# A minibinder against TusB, edit by edit

The binder covered a patch of TusB, a sulfurtransferase complex subunit from Thalassolituus, made of one helix and the strands and loops beside it. The helix offered hydrophobic side chains flanked by acidic ones, and the 91-residue minibinder laid its first two helices against this surface.

Target sequence: MTLHLLFTSQLSSLNDLRRSLSSEDAIAFIGDGVYALPNWDSSHPCYYRIADCTQRGLSEIPGAIAIDDAQWVELCLQYPRTLSWKL

Starting binder: SMNAAEAVKAVGKAIVELFIQLLYLGAIDAAKRIYRKYKKNPKKKSTMKRAIKDFKDFAEEQAKTNPDYEEIIKTAEKAEKFFESVSGLLP

A model of the two together, with the target as the first chain:
Amino acid sequence: MTLHLLFTSQLSSLNDLRRSLSSEDAIAFIGDGVYALPNWDSSHPCYYRIADCTQRGLSEIPGAIAIDDAQWVELCLQYPRTLSWKL
Amino acid sequence: SMNAAEAVKAVGKAIVELFIQLLYLGAIDAAKRIYRKYKKNPKKKSTMKRAIKDFKDFAEEQAKTNPDYEEIIKTAEKAEKFFESVSGLLP
């Protein structure tokens, strides 16, 4: 079980993330990574940091779970492994 | 004007910020270890002070070889100053 932290929307990082996903993994979209979420298509749980969407003028994103900073900390604690994709 | 509950919440937000900054730099195991200890008694004054100190000490050690940690030291110093300013309100 791995939580993937996506900090970037660059295609090379998205392709690498897609290749690294296992069936029990989840993805958290943060920082500039929130720009990748509207076009992201997978069955994995997807979370996004509310503050990062607000700062970038992005509205709610259907099918993804909005989290605040405290919830983001708890999500990180729930997963035994965390990988960062920040280029 | 700030009450005890508001002070606890504000210090907790500063600690969460330190956690997130460590994660951004890839110090995941350290961030989790420090935060889990804080989480055991998050409303206790001594636990809050210890958590801020632990984040700062870790960042200071890392900054010897990675200057990106200097921003975390600044955040921890700001959190220390805020903690001291409200410490009289804390249980």
């Amino acid at each position: 079980m791995t939580l993937h932290l996506l900090f970037t929307s660059q295609l090379s990082s998205l392709n690498d993330l897609r290749r690294s996903l296992s069936s029990e993994d989840a993805i958290a979209f943060i920082g500039d990574g929130v720009y990748a979420l509207p076009n992201w298509d997978s069955s994995h749980p997807c979370y996004y940091r509310i503050a990062d969407c607000t700062q970038r003028g992005l509205s709610e994103i259907p099918g993804a779970i909005a989290i605040d900073d405290a919830q983001w900390v708890e999500l990180c604690l729930q997963y035994p492994r965390t990988l960062s994709w920040k280029l | 004007s700030m009450n005890a509950a508001e002070a606890v919440k504000a210090v907790g937000k500063a600690i969460v910020e330190l956690f997130i900054q460590l994660l951004y730099l890839g110090a995941i195991d350290a961030a989790k270890r420090i935060y889990r200890k804080y989480k055991k008694n998050p409303k206790k004054k001594s636990t809050m002070k210890r958590a801020i100190k632990d984040f700062k000490d870790f960042a200071e050690e890392q900054a010897k070889t990675n200057p990106d940690y200097e921003e975390i030291i600044k955040t921890a110093e700001k959190a220390e100053k805020f903690f001291e300013s409200v410490s009289g309100l804390l249980p």

Every structure and outcome here was a computed prediction, with nothing measured in a laboratory. Each round edited the best design so far, called the reference, and was judged against it.

## The end of the target helix and the neighbouring loops

Round 1 tried R36P, and the predicted verdict was an impaired binder. In the binder's second helix, Arg36 had packed against target Leu77 and hydrogen-bonded to its backbone. Proline kept only the packing. Other contacts shifted too: binder Tyr35 gained a hydrogen bond to target Glu74, while binder Lys32 lost one to the backbone of target Cys76. Proline lacks a backbone amide hydrogen and may have distorted the helix. The starting design remained the reference.

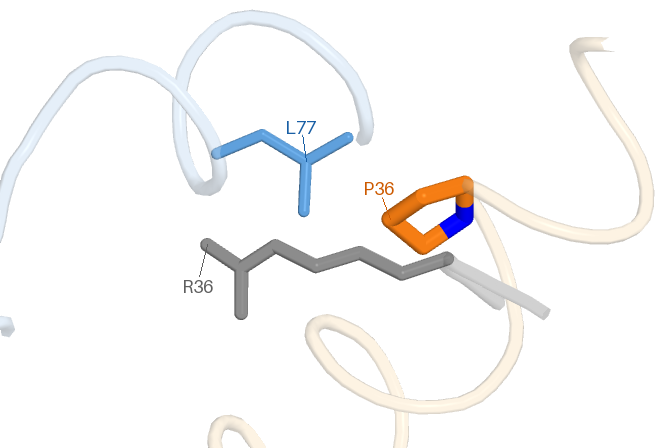
R36P beside target Leu77, with the old side chain in gray, the new one in orange and the target in blue. The close-ups each come from a single predicted structure, whose polar contacts are dashed; the text goes by what most predictions agree on, which may be fewer bonds.

In round 2, the computed effect of G26Y on binding was an improvement. Gly26, in the loop between the binder's first two helices, had only grazed target Lys86. Tyrosine packed against both Lys86 and target Phe7, although binder Leu23 lost contact with target Cys76. The ring probably helped by covering surface that glycine could not reach. G26Y was carried forward.

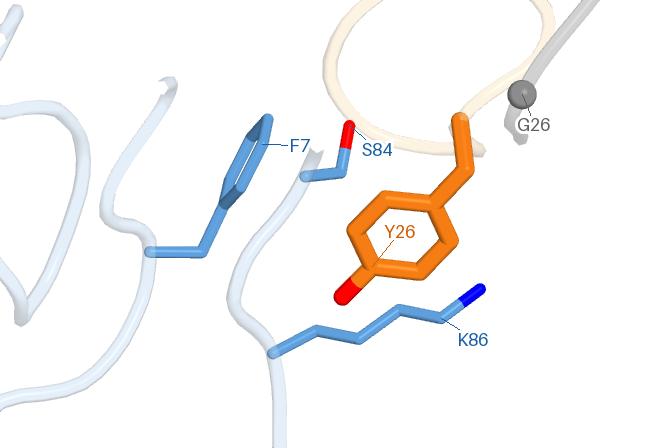
G26Y with target Phe7, Ser84 and Lys86.

Round 3 combined Y24K+K32I+R36W, which pushed predicted binding sharply downward. In the reference, binder Tyr24 hydrogen-bonded to target Arg49 and Asp52, binder Lys32 bonded to the backbone of target Cys76 and Tyr79, and binder Arg36 rested on target Leu77. The variant could not be placed reliably on the target, so its contacts were unknown, and this round alone could not apportion the blame.

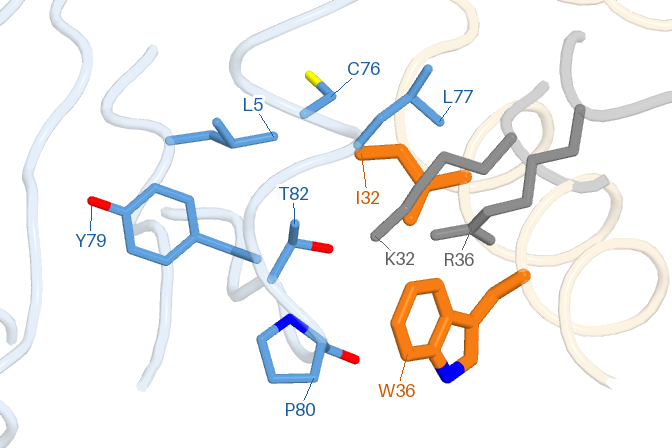
K32I and R36W near target Cys76, Leu77, Tyr79 and Thr82.

## The binder's first helix and the turn beyond it

Round 4 took Y24K alone, which made the modelled interaction neither clearly stronger nor weaker. At the end of the first helix, Tyr24 had lain against target Ile30 while making its hydrogen bonds. Lysine instead formed a salt bridge with target Asp52 but came close to the positive target Arg49, so gains and losses may have cancelled. The edit was not kept, but it suggested that round 3's loss involved K32I, R36W or both.

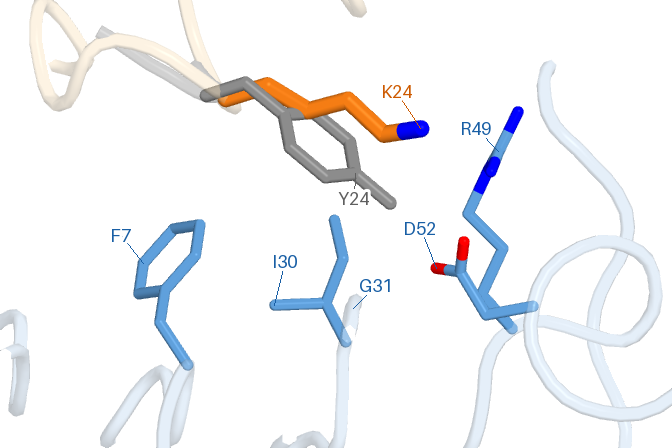
Y24K among target Ile30, Arg49 and Asp52.

When introduced in round 5, F19Y severely impaired predicted binding. Phe19, on the binder's first helix, had packed against target Val73 and Cys76, whereas tyrosine touched only Val73. One lost contact hardly explained so large a drop. Possibly the added hydroxyl was costly to bury on a nonpolar patch without a hydrogen-bond partner.

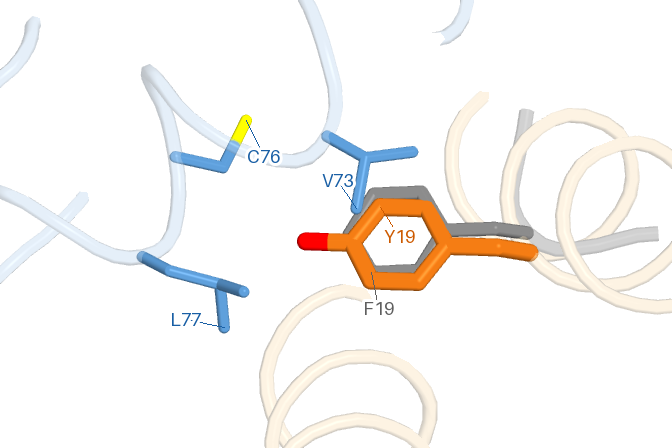
F19Y facing target Val73, Cys76 and Leu77.

Y24I, in round 6, was predicted to come out behind the reference. Isoleucine gave up the tyrosine's packing on target Ile30 and its bonds to Arg49 and Asp52, and merely brushed target Phe7 and Arg49. This branched, nonpolar side chain seemed to lack both the reach and the polar tip that the site favored.

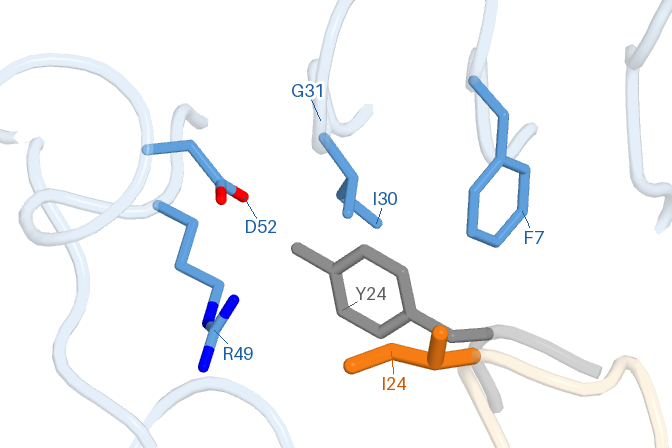
Y24I with target Phe7, Ile30, Arg49 and Asp52.

Round 7 tried Y26W, and the computed verdict was a badly impaired binder. Binder Tyr26 had fitted against target Phe7 and Lys86, but with tryptophan no trustworthy arrangement of the complex emerged. An aromatic ring was apparently not sufficient in itself, and the larger indole may not have fitted in this loop.

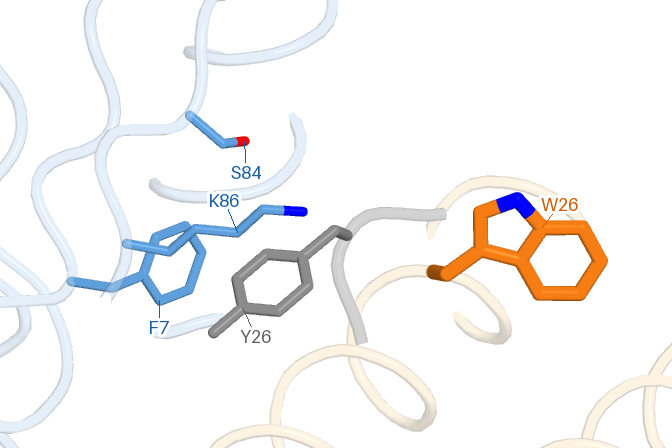
Y26W laid onto the reference pose, beside target Phe7, Ser84 and Lys86.

In round 8, the predicted effect of F19R on binding was a large reduction. The binder's position became uncertain, leaving no new contacts to inspect. Since Phe19 had sat on target Val73 and Cys76, a likely cause was the cost of pulling a charged group out of water onto hydrophobic surface.

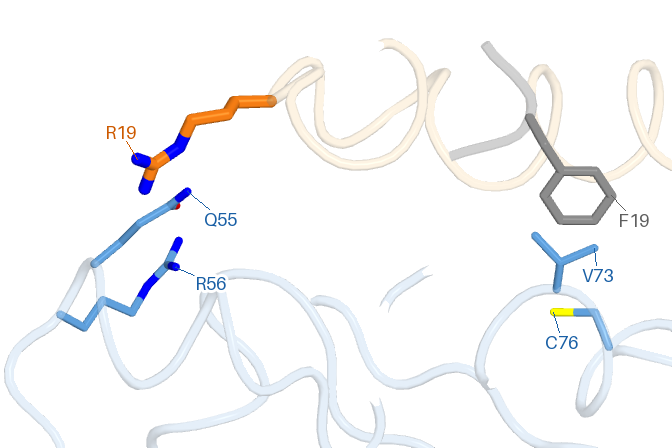
F19R laid onto the reference pose, with target Gln55, Arg56, Val73 and Cys76.

Round 9's edit, Y24A, drove computed binding steeply downward. No dependable pose was found, and a methyl group could hardly have replaced the tyrosine's contacts with target Ile30, Arg49 and Asp52. With lysine level, isoleucine worse and alanine far worse, binder position 24 appeared to prefer a long side chain with a polar end.

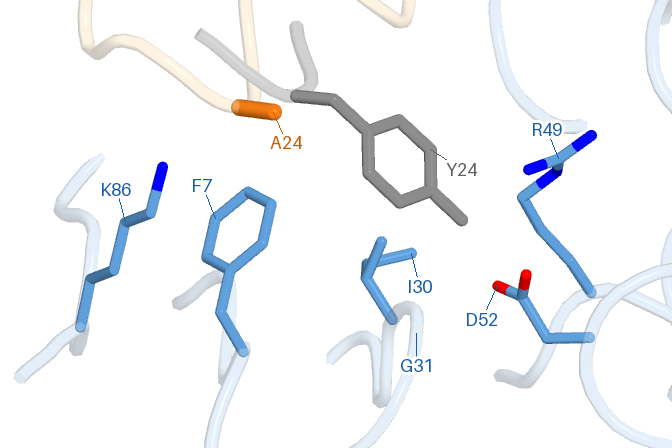
Y24A near target Phe7, Ile30, Arg49 and Asp52.

Relative to the reference, F19A+Y24K+I28P made the modelled interaction stronger in round 10. Binder Ala19 still touched target Val73, and binder Pro28 still touched target Thr82, but both positions lost target Cys76. Binder Lys24 lay near target Arg49, this time without the salt bridge. The first helix also repacked: Val16 moved from target Val73 to Ala70, Ile20 gained target Val73, and Leu23 regained target Cys76.

Smaller side chains may have let the helices settle differently, and proline is usually easier to accommodate at the start of a helix, as here, than farther along. No single edit could be credited, since only Y24K had been tried alone, with a neutral result. All three were carried forward alongside G26Y.

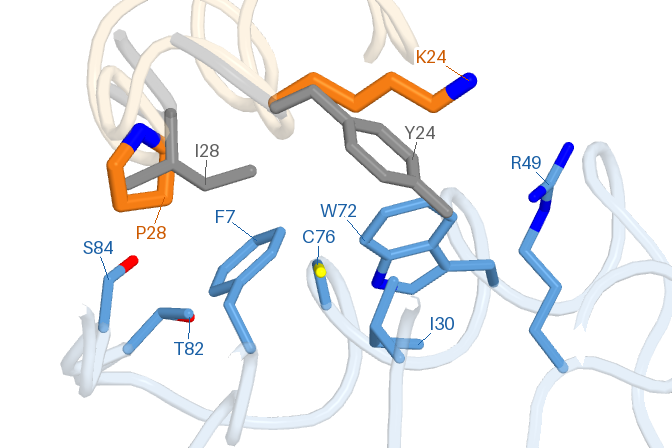
Y24K and I28P with target Arg49, Trp72, Cys76 and Thr82.

## Along the face of the target helix

When introduced in round 11, R36F impaired predicted binding. Binder Arg36 had rested against target Leu77, which phenylalanine scarcely reached. Arginine's flexible hydrocarbon stem can lie along a leucine while its charge stays in water, and a rigid ring was perhaps less able to adapt.

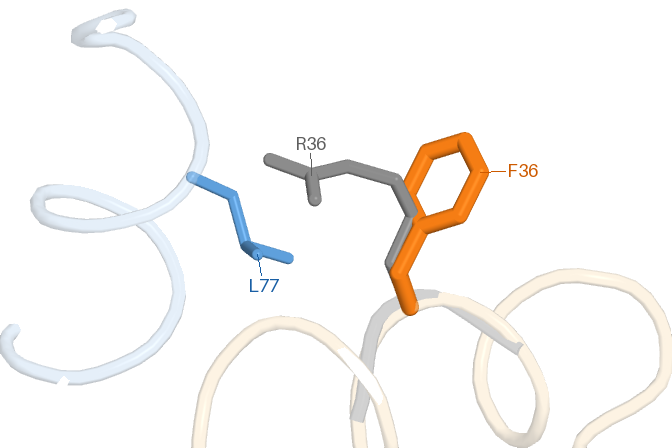
R36F next to target Leu77.

V16Y+Y26W+K32M, in round 12, was expected to finish far behind the reference. The edits replaced binder Val16 against target Asp69 and Ala70, binder Tyr26 against target Phe7, Ser84 and Lys86, and binder Lys32, which by now also hydrogen-bonded to target Thr82. The resulting complex was too uncertain to interpret. Y26W was a suspect, having done badly alone, but the other edits could also have contributed.

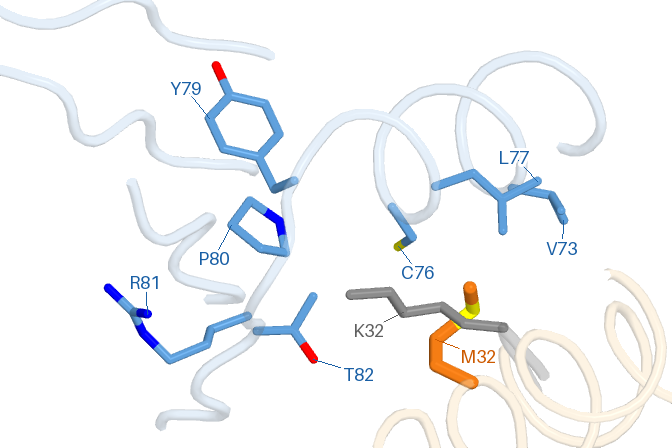
K32M among target Cys76, Leu77, Tyr79 and Thr82.

Round 13 tried I20V, and the predicted verdict was an improved binder. On the first helix, Ile20 had contacted target Asp69, Trp72 and Val73. Valine, one carbon smaller, kept Asp69 and Trp72 and released Val73, while binder Lys24 gained packing against Trp72. The trim may have allowed a closer fit around the tryptophan. I20V joined the reference.

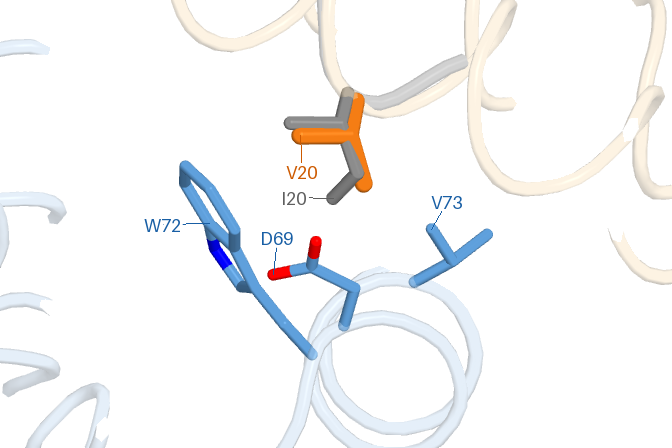
I20V with target Asp69, Trp72 and Val73.

## The binder's second helix

In round 14, the computed effect of R36V on binding was about neutral, and arginine stayed. Valine made only glancing contact with target Leu77, as phenylalanine had, yet carried no clear penalty. Lost packing therefore could not by itself explain round 11, where the ring's bulk may have mattered more.

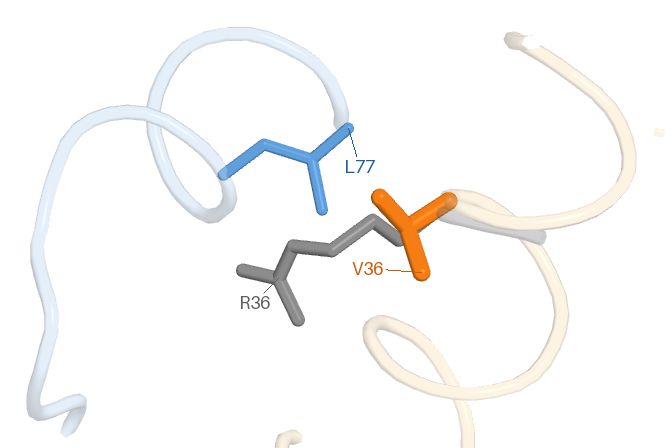
R36V beside target Leu77.

Round 15's edit, K32L, pushed predicted binding downward. Leucine preserved the lysine's packing against target Cys76 and Leu77, but lost the hydrogen bonds to target Thr82 and to the backbone of Cys76 and Tyr79. Binder Tyr26 also lost touch with target Ser84. A helix end exposes backbone carbonyls that suit lysine's ammonium group, and hydrophobic contact seemed an incomplete substitute.

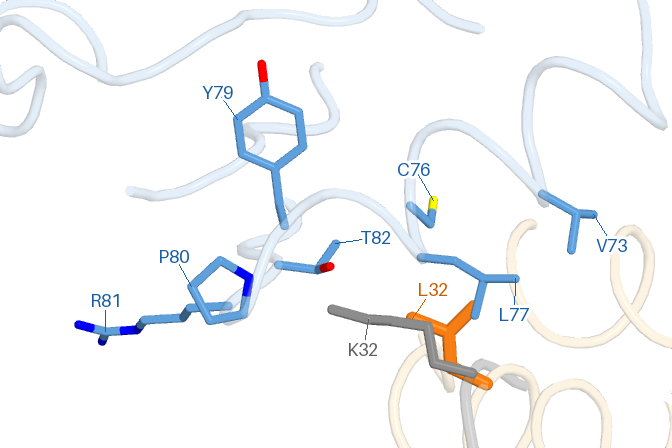
K32L with target Cys76, Leu77, Tyr79 and Thr82.

Relative to the reference, K32W made the modelled interaction far weaker in round 16. The binder no longer had a convincing placement. Tryptophan could not have reproduced the lysine's set of hydrogen bonds, and its bulk probably crowded the end of the target helix, which would explain why it fared worse than leucine.

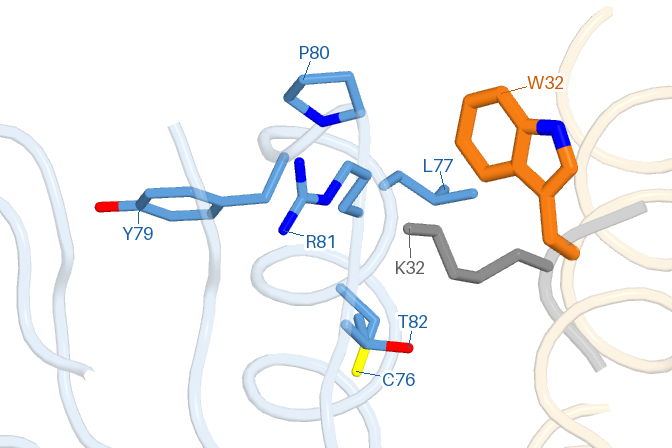
K32W near target Cys76, Tyr79, Pro80 and Thr82.

When introduced in round 17, P28A had no appreciable effect on predicted binding. Alanine packed against target Thr82 just as proline had. The proline ring thus appeared dispensable, with a small nonpolar side chain enough for this contact. The reference kept Pro28.

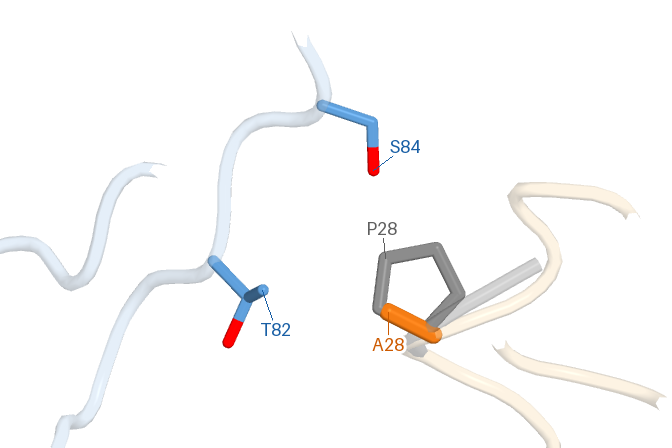
P28A beside target Thr82 and Ser84.

L23F+P28D+K32I, in round 18, was predicted to fall far behind the reference. Binder Leu23 had nestled against target Trp72 and Cys76, but the variant's contacts could not be established. The edits enlarged that leucine, put a charge at binder position 28 beside target Thr82, and removed the ammonium group of binder Lys32. Round 15 made the last a plausible contributor, though none was isolated.

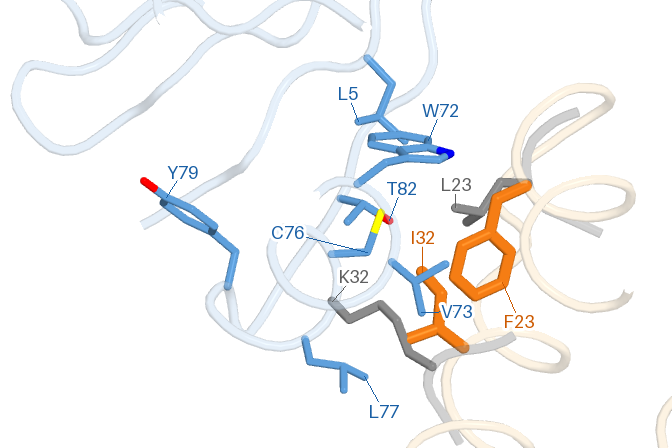
K32I and L23F among target Trp72, Cys76, Leu77 and Thr82.

Round 19 tried K39R, and the computed verdict was an equivalent binder. Binder Lys39 had packed against target Glu74 and formed a salt bridge with it. Arginine did both and also reached target Leu77, without evident benefit, suggesting that either positive side chain could serve. Lys39 was retained.

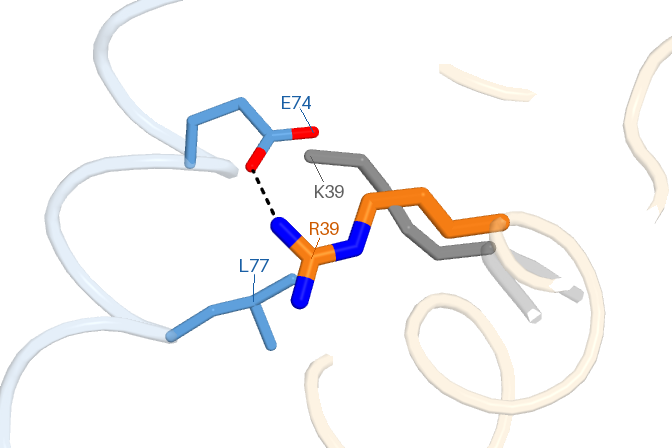
K39R with target Glu74 and Leu77.

## The interface as a whole

The best design was the one from round 13, carrying F19A+I20V+Y24K+G26Y+I28P. Its predicted binding ranked far above that of the start, and its interface was modelled with confidence.

Final binder: SMNAAEAVKAVGKAIVELAVQLLKLYAPDAAKRIYRKYKKNPKKKSTMKRAIKDFKDFAEEQAKTNPDYEEIIKTAEKAEKFFESVSGLLP

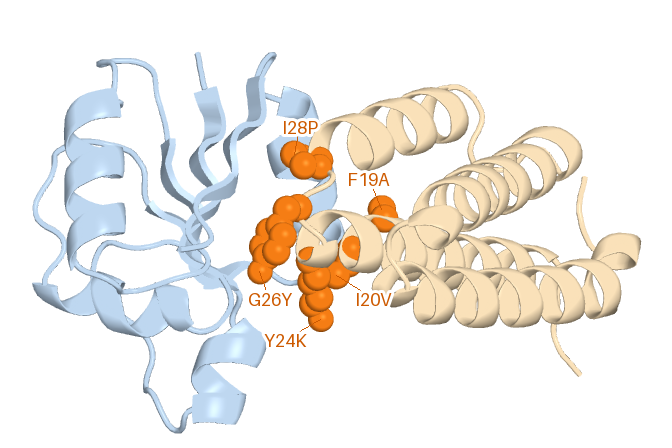
The final complex, with the target in pale blue, the binder in pale orange and the side chains that differ from the start as orange spheres.

The predictions favored a compact nonpolar face on the binder's first helix, with Val16, Ala19, Val20 and Leu23 covering the target helix from Asp69 to Cys76. Beside it, they favored tyrosine at binder position 26, against target Phe7, Ser84 and Lys86, and lysine at binder position 32, bonding to target Thr82 and the backbone of Cys76 and Tyr79. Binder position 24 suited a long, polar-tipped residue, and position 28 accepted proline or alanine. Binder Tyr35, never edited, covered target Val73 and Leu77. Farther along the binder, arginine or valine served at 36, and lysine or arginine at 39 paired with target Glu74.

The binder residues to avoid, by the same predictions, were tyrosine or arginine at 19, short nonpolar side chains at 24, glycine or tryptophan at 26, hydrophobic replacements for Lys32, and proline or phenylalanine at 36.